Mutating a nanobody against an MTH1187 family thiamine-binding protein

The target is an MTH1187 family thiamine-binding protein from a Gemmatimonadota bacterium.

Target sequence: MLFNVTMIPIGAGDNLTEPIAAVVRRIADSGLSYQLTGTSTLIEGEWREVMPLLEACVNELAERHPRVYASITIDHHPGKTDRIREAVQNVEEALGREVRTEP

Starting nanobody, numbered sequentially along the chain: EVQLAESGGGLVEPGGSLRLSCAASGRIFFIYYMGWGRQAPGKQRELVATIFFDGFIIYVDSVKGRFTISRDNAKNTVYLQMNSLKPEDTAVYYCNAIFVTPGGGYYESWGQGTQVTVSS

All structures and binding outcomes described here are computed predictions, not measurements.

The first design carries G105D in the nanobody's CDR3, and it ranks higher than the starting sequence. Glycine has no side chain and only grazes T17, in a helix of the target. Aspartate reaches that threonine and forms a hydrogen bond with it. A short carboxylate is a natural partner for a threonine, and the new bond is the likely source of the gain. D105 is carried forward.

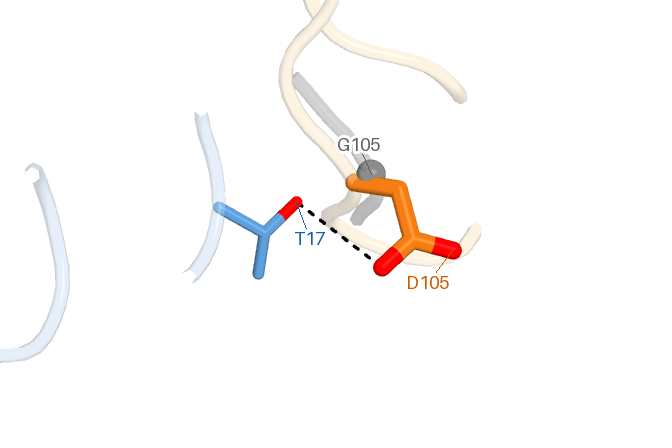
G105D beside target T17, with the old residue in gray, the new side chain in orange and the target's residues in blue. Dashes in these pictures mark polar contacts in a single prediction; the description keeps to bonds found in a majority of the models.

Y32A, in CDR1, is predicted to diminish binding relative to the best design so far. The tyrosine lies against T6 and I8 on a target strand and hydrogen-bonds to the backbone of target T39. Alanine keeps only the contact with I8. Its methyl group is probably too small to cover the surface that the ring spans, and Y32 stays.

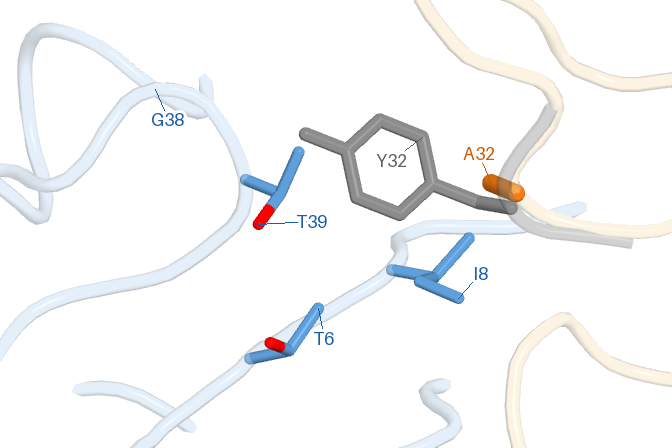
Y32A with target residues T6, I8, G38 and T39.

With Y106F in CDR3, the ranking is essentially unchanged. Phenylalanine rests against the target's helical L16, T17 and I20 just as tyrosine does, and the backbone hydrogen bonds to L16 and T17 persist. The ring and main chain appear to do the work here, with little help from the hydroxyl. Since the mutation offers no advantage, the tyrosine is kept.

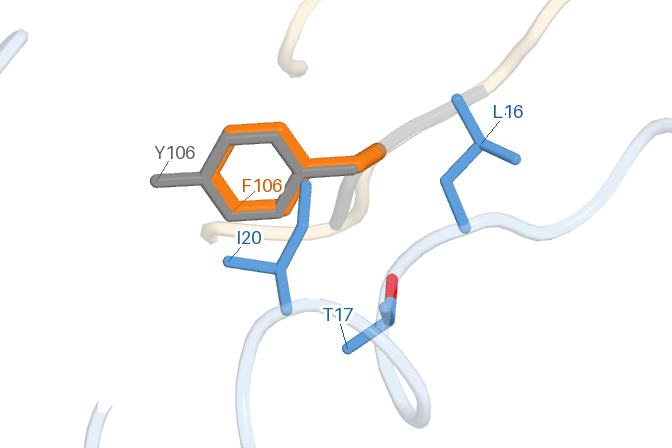
Y106F with target residues L16, T17 and I20.

F30L, in CDR1, ranks far lower than the best design so far. The phenylalanine sits against T39 in a target loop, whereas the leucine design cannot be placed on the target with confidence, so its contacts are unknown. Both residues are hydrophobic, which suggests that the size or flat shape of the ring matters, although its contact with T39 hardly explains so large a drop. F30 remains.

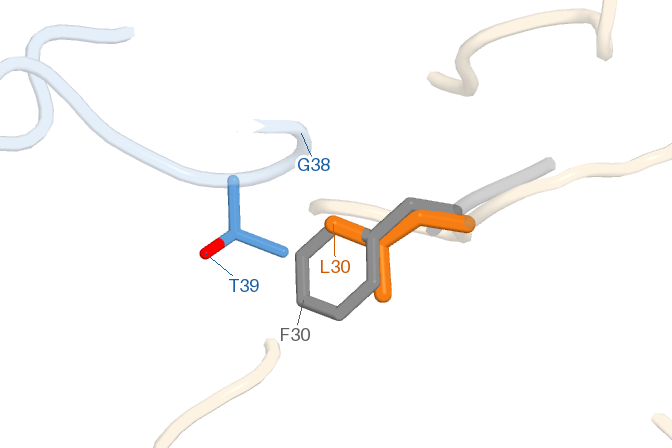
F30L with target residues G38 and T39.

The CDR3 mutation I98L is expected to hurt. Isoleucine touches a hydrophobic cluster made of the target's I8, I10 and L16, while leucine reaches only L16. Elsewhere, the nanobody's F29 picks up a contact with target T39 and its Y33 picks up one with target I8, but these evidently do not compensate. The two isomers differ in where they branch, and isoleucine's branch close to the backbone seems to fit this cluster better. I98 is retained.

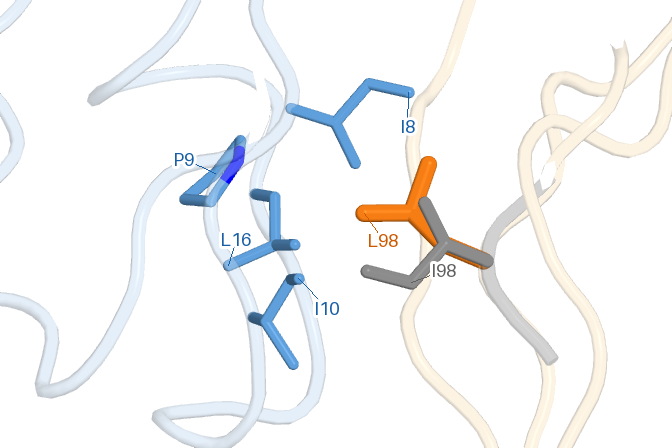
I98L with target residues I8, P9, I10 and L16.

Back in CDR1, Y32F ranks about level with the best design so far. Removing the hydroxyl removes the hydrogen bond to the backbone of target T39, yet the ring still covers T6 and I8 and also leans on T39. Together with the alanine result, this suggests that the ring's packing matters more than the hydrogen bond. The tyrosine stays in place.

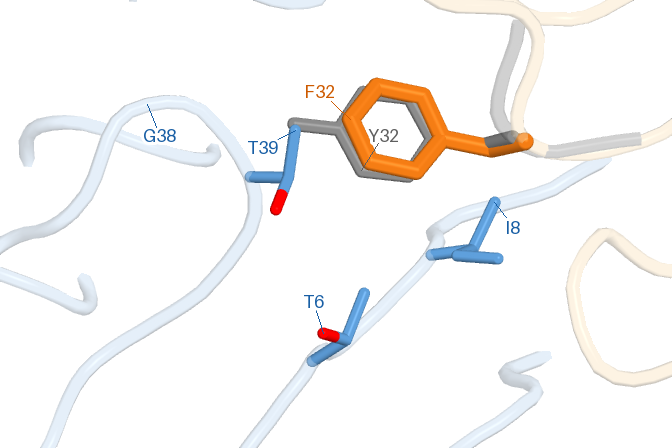
Y32F with target residues T6, I8, G38 and T39.

V100K, in CDR3, is predicted to boost binding. Valine makes no consistent contact with the target, but the longer lysine forms a hydrogen bond to the backbone of G38 in a target loop. A glycine leaves its backbone relatively exposed, and a flexible side chain ending in an amino group is well suited to reach it. That added bond plausibly accounts for the improvement. The best design so far now holds both D105 and K100.

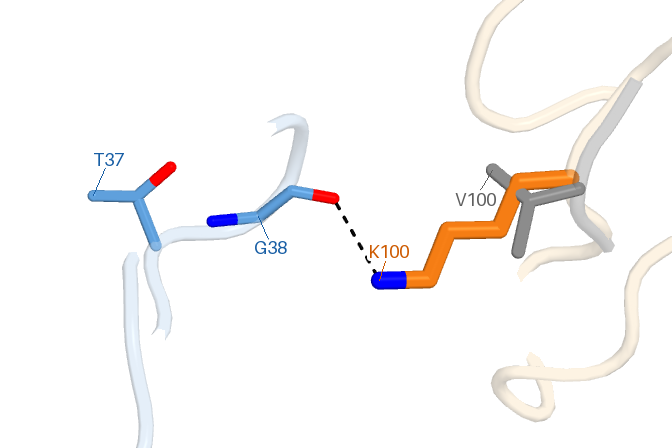
V100K with target residues T37 and G38.

Changing the same position again, K100Y ranks far lower than the lysine design. Tyrosine merely brushes target G38 and does not reproduce the hydrogen bond to its backbone. The nanobody's F29 also loses its own contact with G38. A bulky, rigid ring may therefore both miss the polar partner and disturb the neighboring packing. K100 is kept.

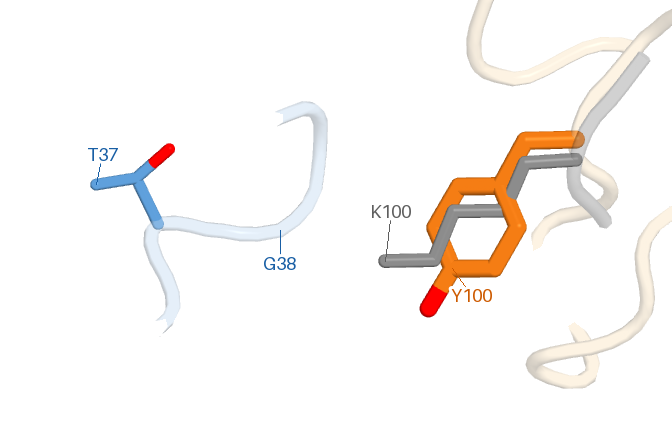
K100Y with target residues T37 and G38.

E108Y, also in CDR3, is expected to hurt badly. The glutamate hydrogen-bonds to the backbone of target G11, while its own backbone pairs with that of target D14 in the same loop. With tyrosine, the prediction finds no reliable arrangement of the complex, so there are no new contacts to compare. One reasonable reading is that this loop needs the slim carboxylate side chain and cannot accommodate a ring in its place. E108 stays.

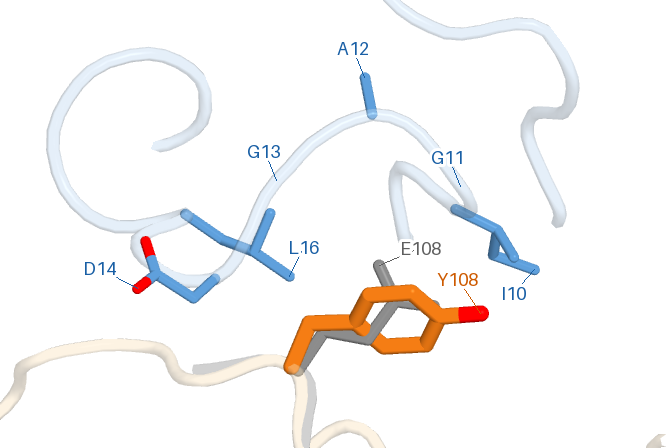
E108Y, laid onto the earlier design's pose, with target residues I10, G11, A12, G13, D14 and L16.

The design with Y32W in CDR1 ranks lower than the best design so far. Tryptophan touches the target's T6, I8 and T39 and hydrogen-bonds to the T39 backbone, all of which tyrosine also does in this background. The contacts thus leave the loss unexplained. Because alanine also falls short while phenylalanine holds level, the site may simply be sized for a single ring. Y32 is retained.

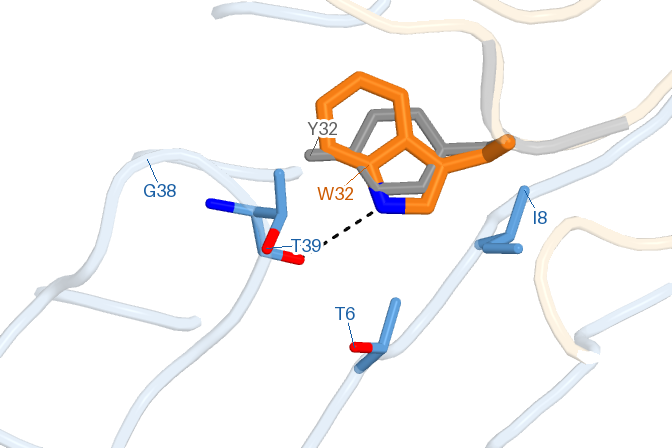
Y32W with target residues T6, I8, G38 and T39.

For Y107T in CDR3, the prediction is diminished binding. The tyrosine lies along D14 and N15 in the target loop that leads into the helix. Threonine makes only glancing contact with the target's D14 and L16. Although it still has a hydroxyl, it probably lacks the reach and breadth to cover this loop, and the tyrosine is kept.

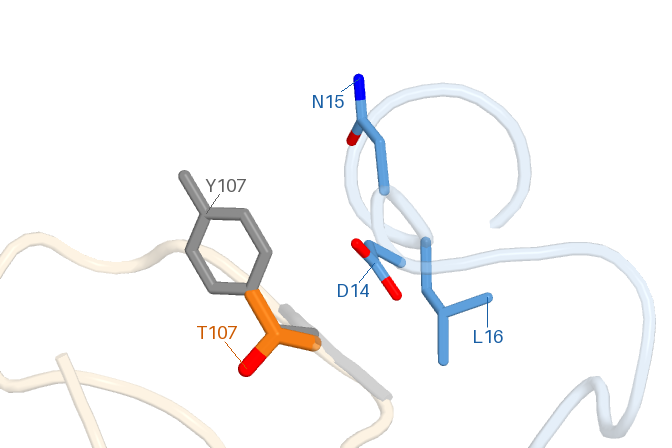
Y107T with target residues D14, N15 and L16.

F29I, in CDR1, is expected to hurt. Phenylalanine rests on target G38, whereas isoleucine has no lasting contact with the target. With no side chain in the way, a glycine offers a flat stretch of backbone for an aromatic ring to lie on. The shorter, branched isoleucine apparently cannot do the same despite being hydrophobic, so F29 remains.

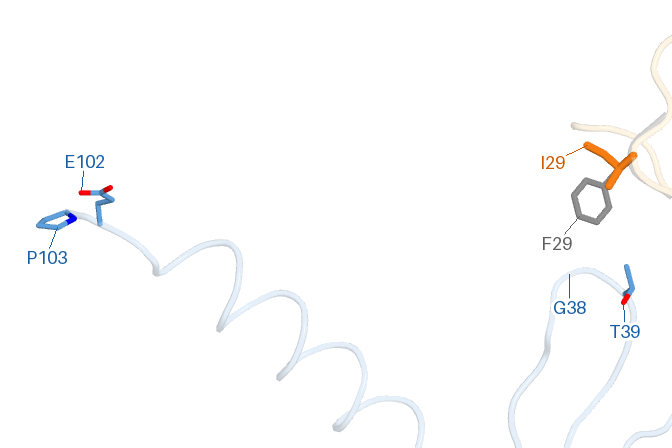
F29I with target residues G38, T39, E102 and P103.

In CDR2, I58V leaves the ranking about where it is. Isoleucine and valine both sit at the fringe of the interface, only just reaching R67 on a target strand. The nanobody's E108 gains a contact with target L16, with no evident benefit. Trimming a side chain that is so lightly engaged seems to cost little and offer little, and the mutation is not adopted.

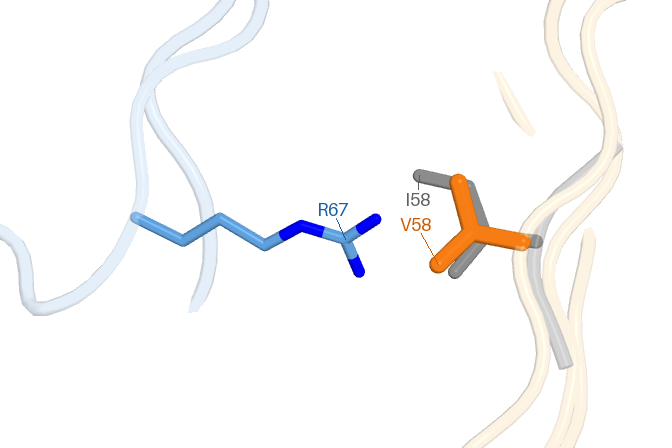
I58V with target residue R67.

Y33M, in CDR1, ranks higher than the best design so far. Methionine lies against target I10, as the tyrosine does, and the new contact appears elsewhere: T50 in the nanobody's CDR2 now hydrogen-bonds to target R67. A slimmer, flexible hydrophobic side chain may mold itself to I10 while letting nearby residues settle closer to the target, though the contacts do not establish that mechanism. M33 joins K100 and D105 in the design carried forward.

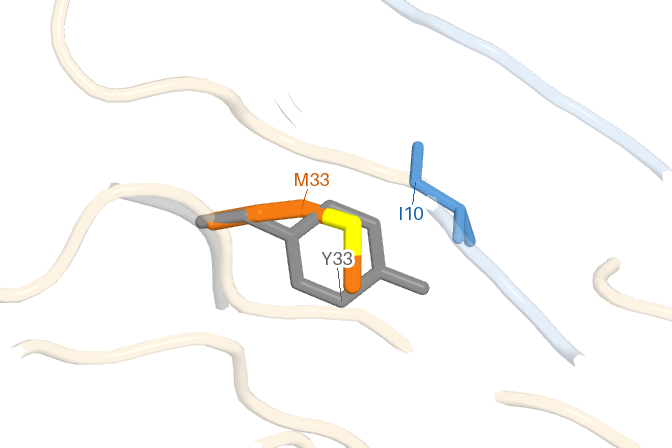
Y33M with target residue I10.

I58L, in CDR2, is predicted to make no appreciable difference to binding. Leucine skims target R67 as lightly as isoleucine does. The same exchange is unfavorable at nanobody position 98, where the side chain meets a hydrophobic cluster, so branching probably matters most where packing is close. At this peripheral position isoleucine, valine and leucine perform alike, and I58 stays.

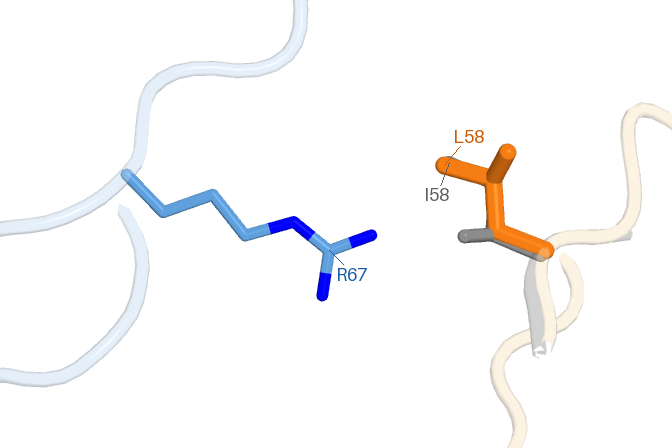
I58L with target residue R67.

The CDR2 mutation T50D ranks about the same as the best design so far. Threonine's hydrogen bond to target R67 becomes a salt bridge with aspartate, but the nanobody's M33 loses its contact with target I10. The gain and the loss may cancel, or the cost of stripping water from the charged groups may offset their attraction. A salt bridge does not guarantee a better design, and T50 is kept.

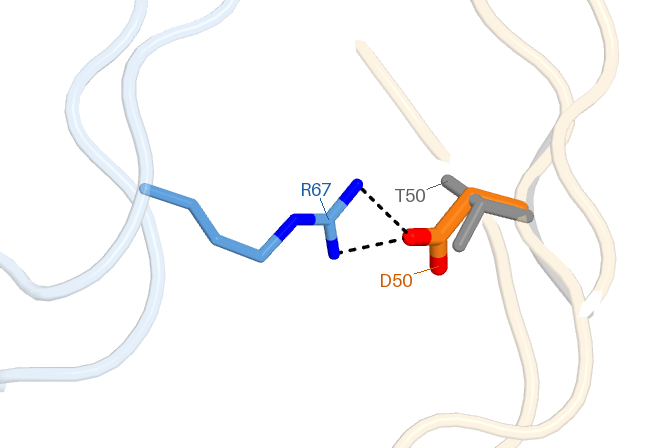
T50D with target residue R67.

Y107F, in CDR3, is expected neither to help nor to hurt. Phenylalanine gives up the tyrosine's contact with target D14 but keeps the one with N15. Threonine, which ranks lower here, has a hydroxyl but no ring and loses N15. The comparison suggests that a ring against N15 is the useful feature and that the hydroxyl is dispensable. Y107 remains.

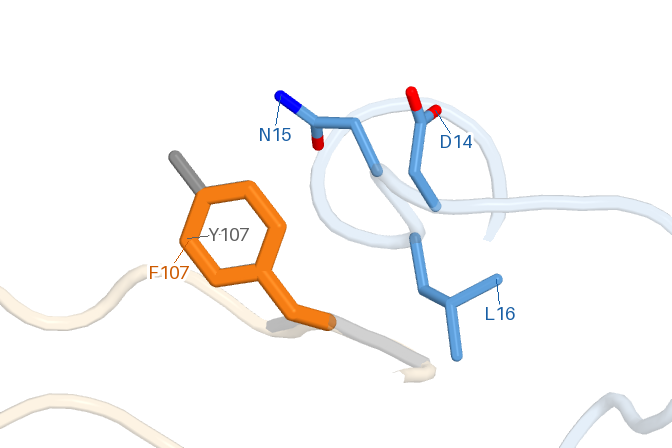
Y107F with target residues D14, N15 and L16.

F30R, in CDR1, is predicted to diminish binding. Arginine still lies against target T39, as phenylalanine does, but the nanobody's Y32 loses its contact with that same threonine. Since leucine also ranks lower at position 30, the phenylalanine ring may help hold this part of CDR1 in shape as well as touching the target. F30 is retained.

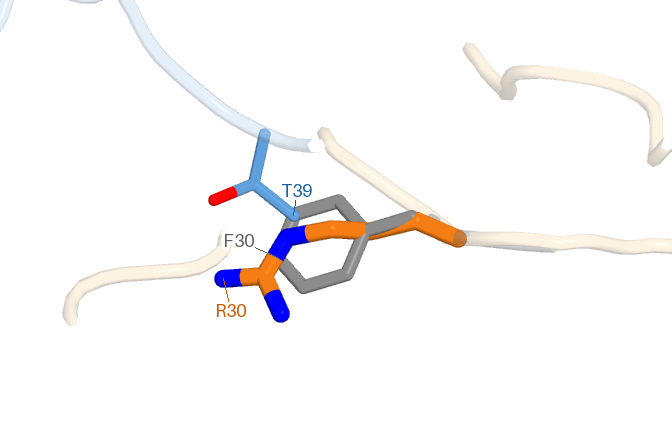
F30R with target residue T39.

The best design overall combines Y33M, V100K and G105D. It ranks far higher than the starting nanobody, and its interface is predicted with confidence.

Final sequence: EVQLAESGGGLVEPGGSLRLSCAASGRIFFIYMMGWGRQAPGKQRELVATIFFDGFIIYVDSVKGRFTISRDNAKNTVYLQMNSLKPEDTAVYYCNAIFKTPGGDYYESWGQGTQVTVSS

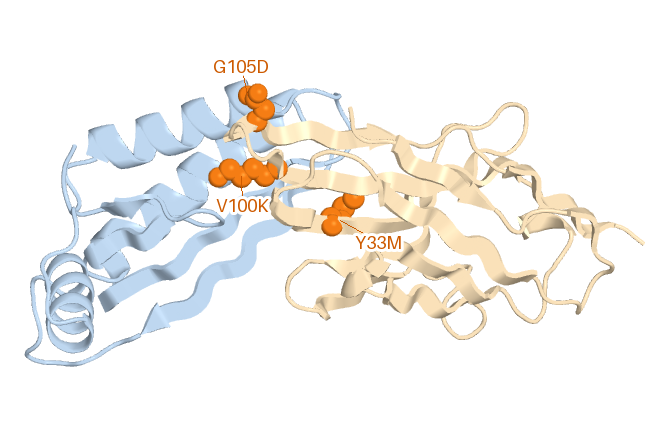
The whole final complex, with the target in pale blue, the nanobody in pale orange and the side chains that differ from the start as orange spheres.

Against this target, the predictions favor closely fitted hydrophobic side chains on the strands and the nearby helix. The nanobody needs a single aromatic ring at position 32, over target T6 and I8, and does best with methionine at 33, against I10, and isoleucine at 98, against I8, I10 and L16. In CDR2, F52, F53 and F56 together cover the target's T6, I8, I10, Y69 and S71, and D54 hydrogen-bonds to Y69 and S71, although these nanobody positions are untested. Phenylalanine is favored at 29 and 30, along the target's G38 and T39. Either tyrosine or phenylalanine serves at 106, against target L16, T17 and I20, and at 107, against N15.

Around this packing, the predictions favor polar side chains that can reach a specific partner: lysine at 100 for the backbone of target G38, aspartate at 105 for T17, and glutamate at 108 for the backbone of G11. The main chain of CDR3 adds hydrogen bonds to the target's D14, L16 and T17. Near target R67 there is more freedom, with threonine or aspartate acceptable at 50 and isoleucine, valine or leucine at 58.

The changes to avoid are replacing the rings at 29, 30, 32 or 107 with nonaromatic side chains, enlarging 32 to tryptophan, and exchanging isoleucine for leucine at 98. The largest predicted losses come from leucine at 30 and from tyrosine in place of the polar residues at 100 and 108.